# Shaping a nanobody against an anti-sigma factor antagonist

The target was an anti-sigma factor antagonist from Eubacteriales.

Target sequence: MAVAYTTHNRMLTVALSGDIDHHRVKGLVQDLEREIDEVLPRQLIVDCAGITFMDSSGIAVLLRLWQRMEELAGTIQVTGLPDQPARVLRAAGLQRLIPLT

Starting nanobody: EVQLVESGGGVVQPGGSLRLSCAASGFTVSKQMMHWVRQAPGKGPEWVSSITDRRGITLYADSVKGRFTISRDNSKNTLYLQMNSLRPEDTALYYCARTGPFGSSDSDGNFLFDYSSQGTLVTVSS

Here is the predicted structure of the unmutated complex.
Amino acid sequence: MAVAYTTHNRMLTVALSGDIDHHRVKGLVQDLEREIDEVLPRQLIVDCAGITFMDSSGIAVLLRLWQRMEELAGTIQVTGLPDQPARVLRAAGLQRLIPLT
Amino acid sequence: EVQLVESGGGVVQPGGSLRLSCAASGFTVSKQMMHWVRQAPGKGPEWVSSITDRRGITLYADSVKGRFTISRDNSKNTLYLQMNSLRPEDTALYYCARTGPFGSSDSDGNFLFDYSSQGTLVTVSS
Repeated sequence: MAVAYTTHNRMLTVALSGDIDHHRVKGLVQDLEREIDEVLPRQLIVDCAGITFMDSSGIAVLLRLWQRMEELAGTIQVTGLPDQPARVLRAAGLQRLIPLT
Repeated sequence: EVQLVESGGGVVQPGGSLRLSCAASGFTVSKQMMHWVRQAPGKGPEWVSSITDRRGITLYADSVKGRFTISRDNSKNTLYLQMNSLRPEDTALYYCARTGPFGSSDSDGNFLFDYSSQGTLVTVSS
């Protein structure tokens, strides 16, 4: 599980790779919260192209990020979803809160 | 003091129904994102359902969609999970949880929730 950050002005892009499951989310959320609070982005882009597997903890992570971006009066979107993570997120209805492009 | 107290678990036959309740004190449930989570024996926690704050948008795990309904009653400050058409694979410890402020966690290291109930066991068996 790896995370890479790219910042351009007020846009923060987070590239996620590997498996997202309940064993790994604690460290992931800690890193994401620190970076978001340092950058205070107006746009958060979560690039999921490198994700190999996602269980229901991925839904919880994205809901957490959605809540934070609501507090910052910013936007969040998810990009590059492989088939398995896309099925998990769409089945849960996450597209009603977060654009999945 | 924030507290979440759940009730309504038990043993039920396949195809049966149960309604779980989660009474909250110390905060207003309609002003927070609230969740139901379950943990089957020998497995990790599985997100079941959420309801957003003021907009009341409901989200469900695919495994329960169409069978479970999350709701809240503001006059009782209580979150509910109506579980219909129960299956043996729904057997788990069910608990309710609140999404906390960014950067917070409970003592169990659950960064997504700052407060969780202790859980109520639901057993679905013939």

The starting design sat against a mostly helical surface. Its Met33, Trp47, Thr52, Ile57 and Leu59 covered a hydrophobic patch including target Ile59, Leu63, Trp66 and Leu97. From its long CDR3 loop, Phe102 lay among target Glu33, Ile36, Asp37, Arg64 and Arg68, while binder Leu112 rested on target Ala60 and Arg64.

Residues are numbered sequentially along each chain, not by an antibody scheme, and all mutations are in the binder. Every structure and binding effect described here was predicted by computer rather than measured.

## Candidate 1

Leu59 to Tyr, Thr99 to His and Phe111 to Trp greatly reduced predicted binding. In the parent, Leu59 had touched target Leu63 and Gly93, Thr99 target Gln67, and Phe111 target Lys26, Val29 and Gln30. Every replacement was larger, so crowding is plausible, but the candidate could not be placed reliably enough to tell.

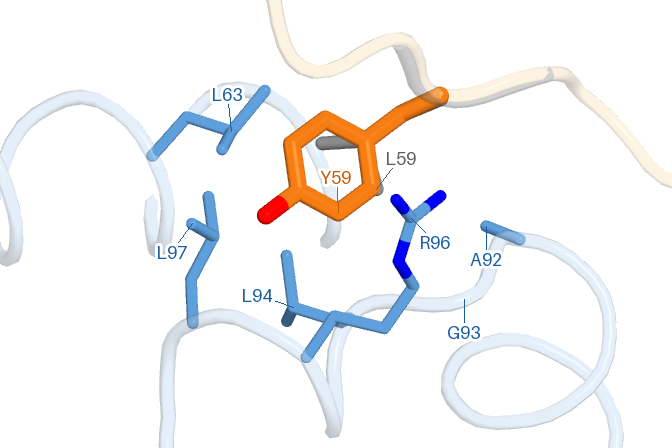
Leu59 to Tyr, overlaid on the parent's pose near target Leu63, Gly93 and Leu97, with the old side chain gray, the new one orange and target residues blue. The close-ups each come from a single predicted structure, whose polar contacts are dashed; the text follows the consensus of the predictions, so the two can differ.

## Candidate 2

Ser50 to Asp, Thr99 to Val and Phe102 to Ile gave a large predicted loss. No dependable binding arrangement emerged. Binder Ser50 had grazed target Leu63, so Asp may have put a charge beside a hydrophobic surface, although either of the other mutations could have contributed.

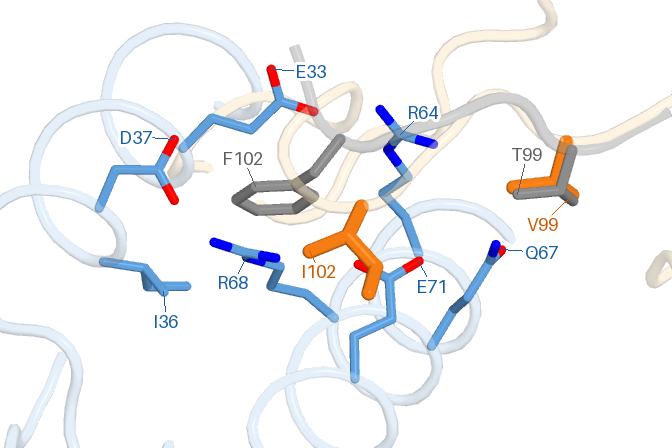
Phe102 to Ile and Thr99 to Val, overlaid on the parent's pose near target Ile36, Arg64 and Gln67.

## Candidate 3

With Thr99 to Arg and Phe111 to Tyr, predicted binding was essentially unchanged. Arg99 brought a like charge near target Arg64, and Tyr111 left target Lys26, Val29 and Gln30 to brush His22. New packing elsewhere, including binder Trp47 against target Leu63, may have compensated. The starting design remained the parent.

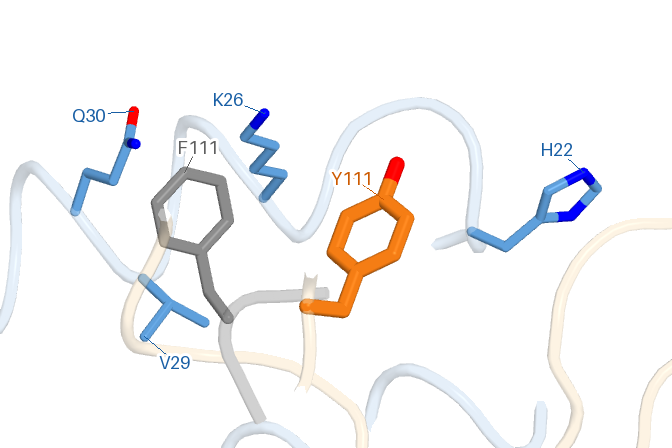
Phe111 to Tyr, with target His22, Lys26, Val29 and Gln30.

## Candidate 4

Phe102 to Leu, Gly103 to Ala and Leu112 to Val greatly improved predicted binding. Where Leu112 had met target Ala60 and Arg64, Val112 nestled among target Val25, Val29, Ala60 and Val61 and made a backbone hydrogen bond to Arg64. Its compact, branched side chain probably suited this hydrophobic cluster.

Leu102 kept only light contact with target Asp37 and Arg64, and binder Ala103 had no persistent partner. The three mutations, whose effects were not separated here, were all carried into the new parent.

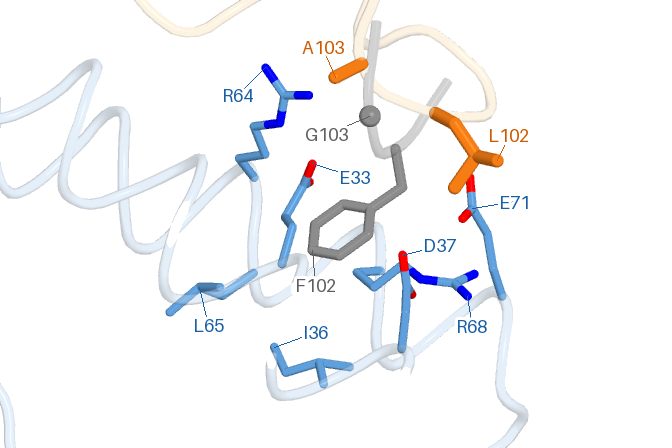
Phe102 to Leu and Gly103 to Ala, with target Glu33, Asp37, Arg64 and Arg68.

## Candidate 5

Thr58 to Glu increased predicted affinity. Both residues made the same backbone hydrogen bond to target Arg96, so local contacts did not explain the gain. Farther away, binder Gln32 and Thr99 gained hydrogen bonds to target Gln67, suggesting a small shift in seating. Glu58 was carried forward.

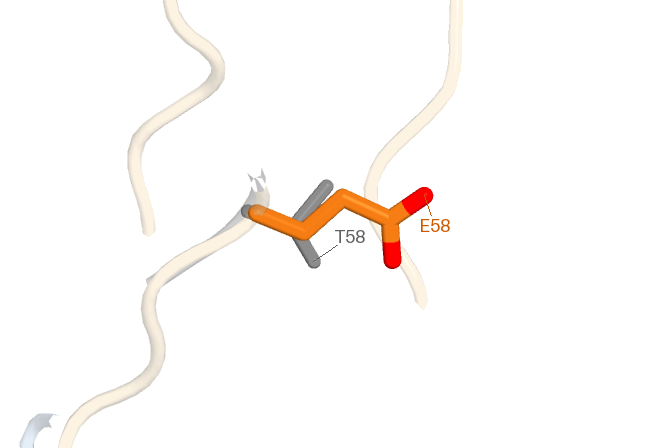
Thr58 to Glu, with no target residue close enough to be drawn.

## Candidate 6

Thr52 to Asn, Phe111 to Tyr and Val112 to Gly were expected to hurt badly. Gly112 kept the backbone hydrogen bond to target Arg64 but had no side chain to cover Val25, Val29 and Ala60. Binder Asn52 only skimmed target Trp66, whereas Thr had packed against it and Leu97. Binder Tyr111 kept the parent's contacts, making lost packing at the other two sites the likelier cause.

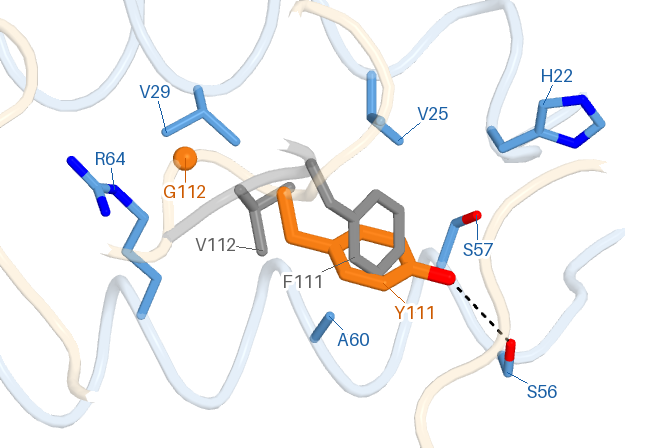
Phe111 to Tyr and Val112 to Gly, with target Val25, Val29, Ser57 and Ala60.

## Candidate 7

Leu102 to Phe, on its own, sharply decreased predicted affinity. The restored ring pressed against target Asp37 and Arg68, which Leu had only grazed, and no other contacts changed. The contacts did not explain this loss, but the result suggests that Leu102 contributed to candidate 4's gain. More contact need not mean a better design.

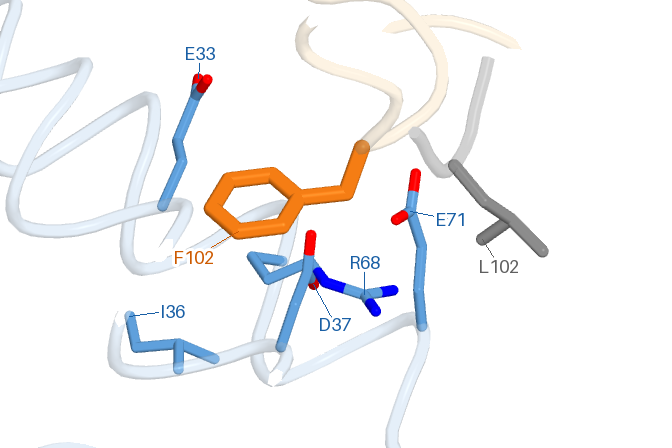
Leu102 to Phe, with target Ile36, Asp37 and Arg68.

## Candidate 8

The candidate with Arg55 to Tyr and Val112 to Glu was expected to be a much weaker binder. Its position on the target was uncertain. Tyr could not reproduce binder Arg55's salt bridge with target Glu70, and Glu would presumably pay a high price for shedding water beside target Val25, Val29 and Ala60.

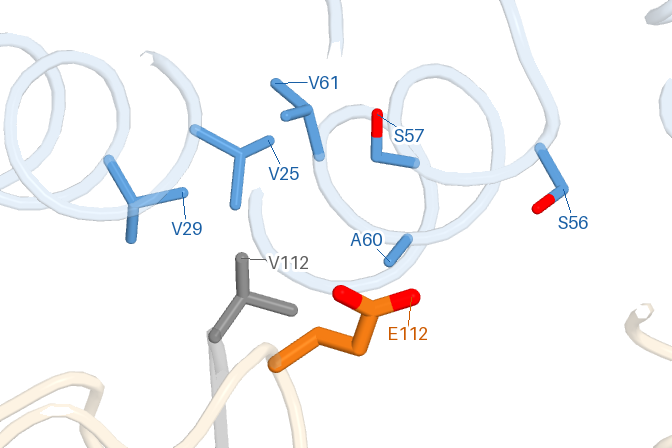
Val112 to Glu, with target Val25, Val29, Ala60 and Val61.

## Candidate 9

Ala103 to Gly and Gly109 to Ser produced a predicted gain. Ser109 turned a glancing contact with target Lys26 into a backbone hydrogen bond, while the restored Gly103 brushed target Asp37. Target Arg68 gained a backbone hydrogen bond from binder Gly100 and packing from binder Leu102. A better-seated loop may have outweighed the loss of binder Arg55's contacts with target Trp66 and Glu70. This candidate became the parent.

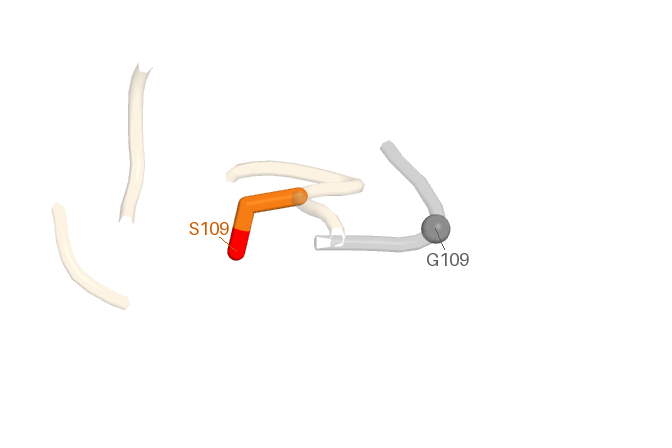
Gly109 to Ser, with the old binder overlaid on the new pose and no target residue near enough to draw.

## Candidate 10

Thr99 to Gln, Leu102 to Asp and Phe111 to Gln strongly reduced predicted binding. Gln99 added a hydrogen bond to the backbone of target Arg64. However, binder Asp102 let go of target Asp37 and Arg68, perhaps repelled by the former, and binder Gln111 lost the ring's packing against target Val25, Ser57 and Ala60. The added bond apparently could not replace that packing.

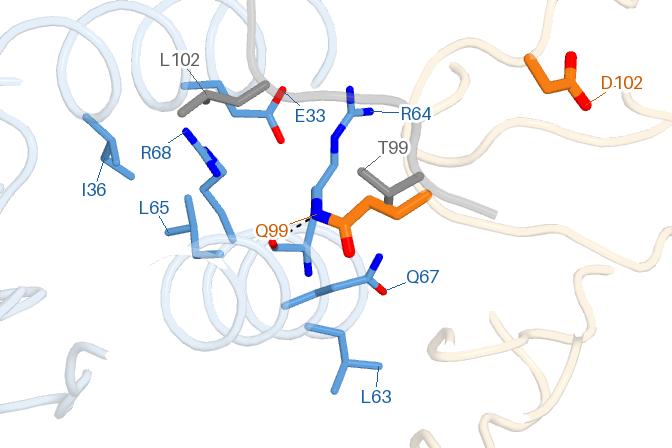
Thr99 to Gln and Leu102 to Asp, with target Glu33, Arg64, Gln67 and Arg68.

## Candidate 11

Val112 to Asp alone caused a large predicted loss. The backbone hydrogen bond to target Arg64 survived, but of the packing against target Val25, Val29, Ala60, Val61 and Arg64, only that with Val29 remained. Binder Gly100 and Leu102 also lost their hold on target Arg68. A carboxylate was probably a poor match for this nonpolar site, despite being close to Val in size.

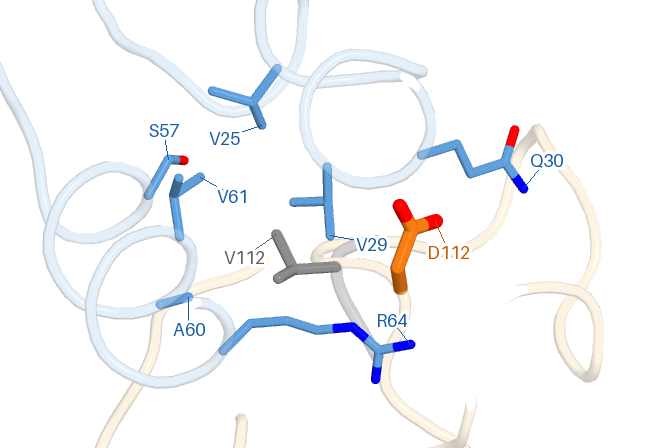
Val112 to Asp, with target Val25, Val29, Ala60, Val61 and Arg64.

## Candidate 12

After Met33 to Asn, Leu102 to Asp and Ser105 to Thr, predicted affinity fell steeply. The modelled complex was too uncertain to assign new contacts. In the parent, Met33 had covered target Leu63 and Trp66, and Leu102 target Asp37 and Arg68, while binder Ser105 was peripheral. Replacing two hydrophobic side chains with short polar ones was the likelier problem.

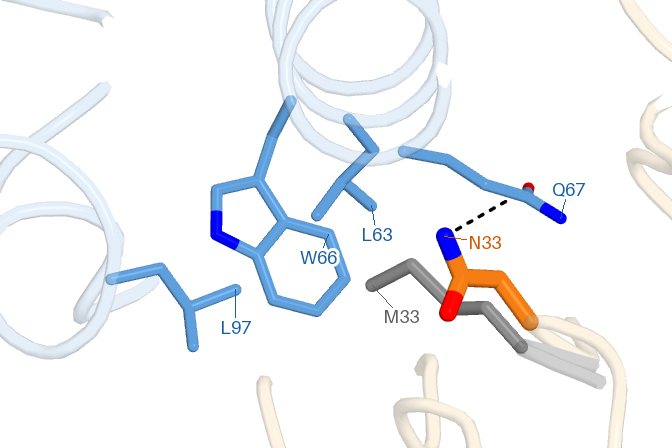
Met33 to Asn, with target Leu63, Trp66, Gln67 and Leu97.

## Candidate 13

Leu102 to Phe, Ser109 to Asp and Val112 to Gly were expected to make a far weaker binder. Asp109 formed a salt bridge with target Lys26, and Phe102 spread across target Ile36, Leu65 and their charged neighbours. Yet Gly112 vacated the hydrophobic cluster, and binder Asp114 lost its salt bridge with target Arg64. Given candidate 7, Phe102 may itself have added to the loss.

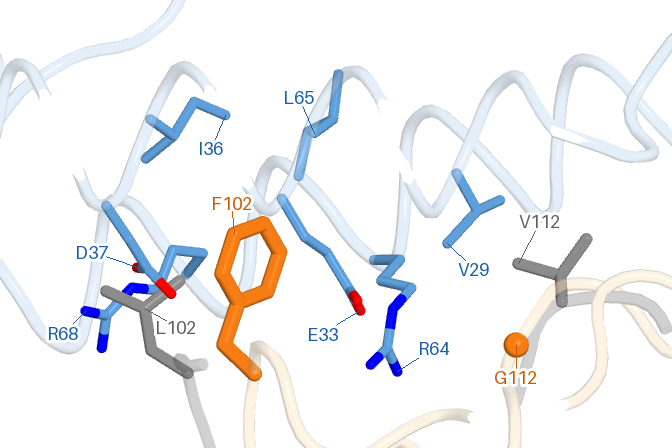
Leu102 to Phe and Val112 to Gly, with target Val29, Ile36, Arg64 and Arg68.

## Candidate 14

Combining Leu59 to Tyr, Gly103 to Tyr and Phe111 to Tyr greatly reduced predicted binding. No reliable placement was found. Binder Leu59 had fitted against target Leu63, Gly93 and Leu97, where a phenol ring might be too bulky. Candidate 1 also carried Tyr59, but neither candidate isolated it.

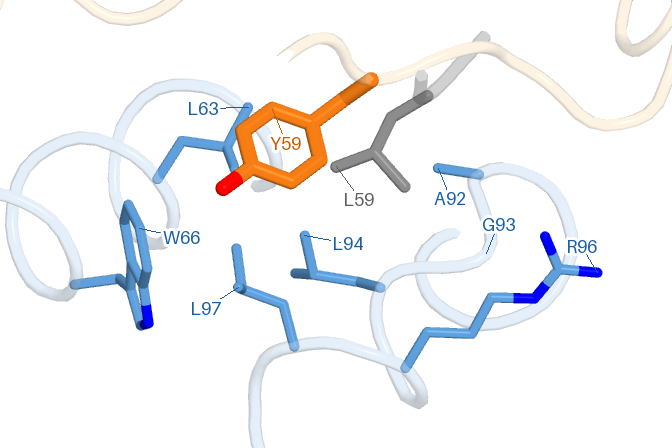
Leu59 to Tyr, with target Leu63, Trp66, Gly93 and Leu97.

## Candidate 15

Pro101 to His, Ser109 to Gly and Val112 to Ile led to a large predicted loss. Ile112 retained all of Val's contacts. Gly109, however, lost the backbone hydrogen bond to target Lys26, and His101 lost proline's faint contact with target Arg68. Removing a rigid proline while adding a flexible glycine may have loosened the loop, though a cost from the larger Ile could not be excluded.

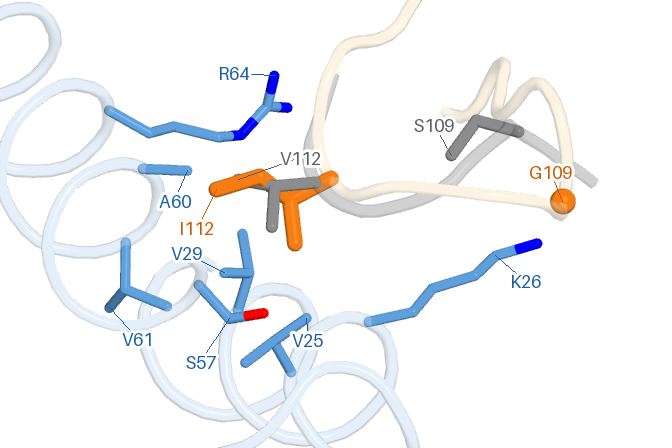
Val112 to Ile and Ser109 to Gly, with target Val25, Lys26, Val29 and Ala60.

## Candidate 16

Met33 to Ser reduced predicted binding. Ser33 formed a hydrogen bond to target Gln67 but gave up Met's packing against target Leu63 and Trp66. Binder Gln32 lost its own bond to target Gln67, and binder Asp53 came near the like-charged target Glu70. This patch seemed to prefer a long hydrophobic side chain, and the parent was kept.

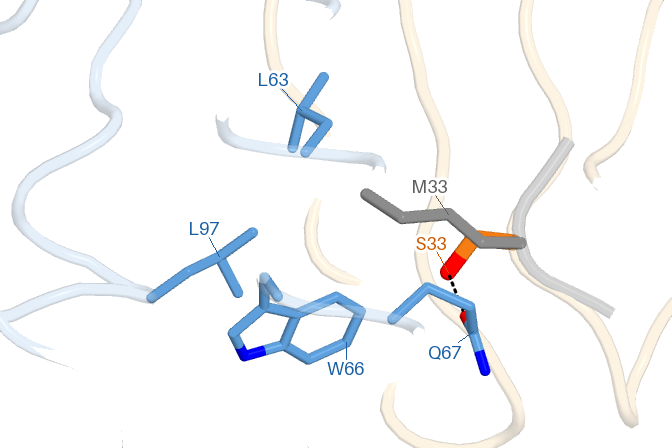
Met33 to Ser, with target Leu63, Trp66 and Gln67.

## The best design

Candidate 9 ranked best overall, with predicted binding greatly improved over the start. It differed from the starting design by Thr58 to Glu, Phe102 to Leu, Gly109 to Ser and Leu112 to Val, and its interface was modelled with confidence.

Final sequence: EVQLVESGGGVVQPGGSLRLSCAASGFTVSKQMMHWVRQAPGKGPEWVSSITDRRGIELYADSVKGRFTISRDNSKNTLYLQMNSLRPEDTALYYCARTGPLGSSDSDSNFVFDYSSQGTLVTVSS

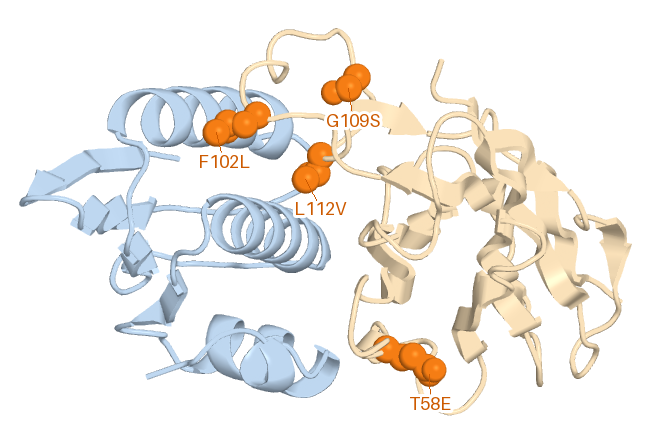
The whole final complex, with the target pale blue, the binder pale orange and side chains that differ from the start as orange spheres.

## What this target wants from a binder

The predictions favor covering two hydrophobic areas. Target Val25, Val29, Ala60 and Val61 suited a compact nonpolar residue, Val, at binder position 112, with Phe111 alongside. The patch around target Leu63, Trp66 and Leu97 was covered by binder Met33, Trp47, Thr52, Ile57 and Leu59. Of these, only Met33 was changed alone, and its long side chain was preferred to Ser.

Around those areas, the predictions favor binder Leu102, Glu58, and Ser109 together with Gly103, with the CDR3 loop held by backbone hydrogen bonds to target Lys26, Arg64 and Arg68.

In the binder, they argue most directly against Asp112, Phe102 and Ser33. Gly112, Glu112, Asp102 and Tyr59 also look unfavorable, though each appeared only alongside other mutations. A new hydrogen bond or salt bridge did not rescue predicted binding when the packing at position 33 or 112 was lost.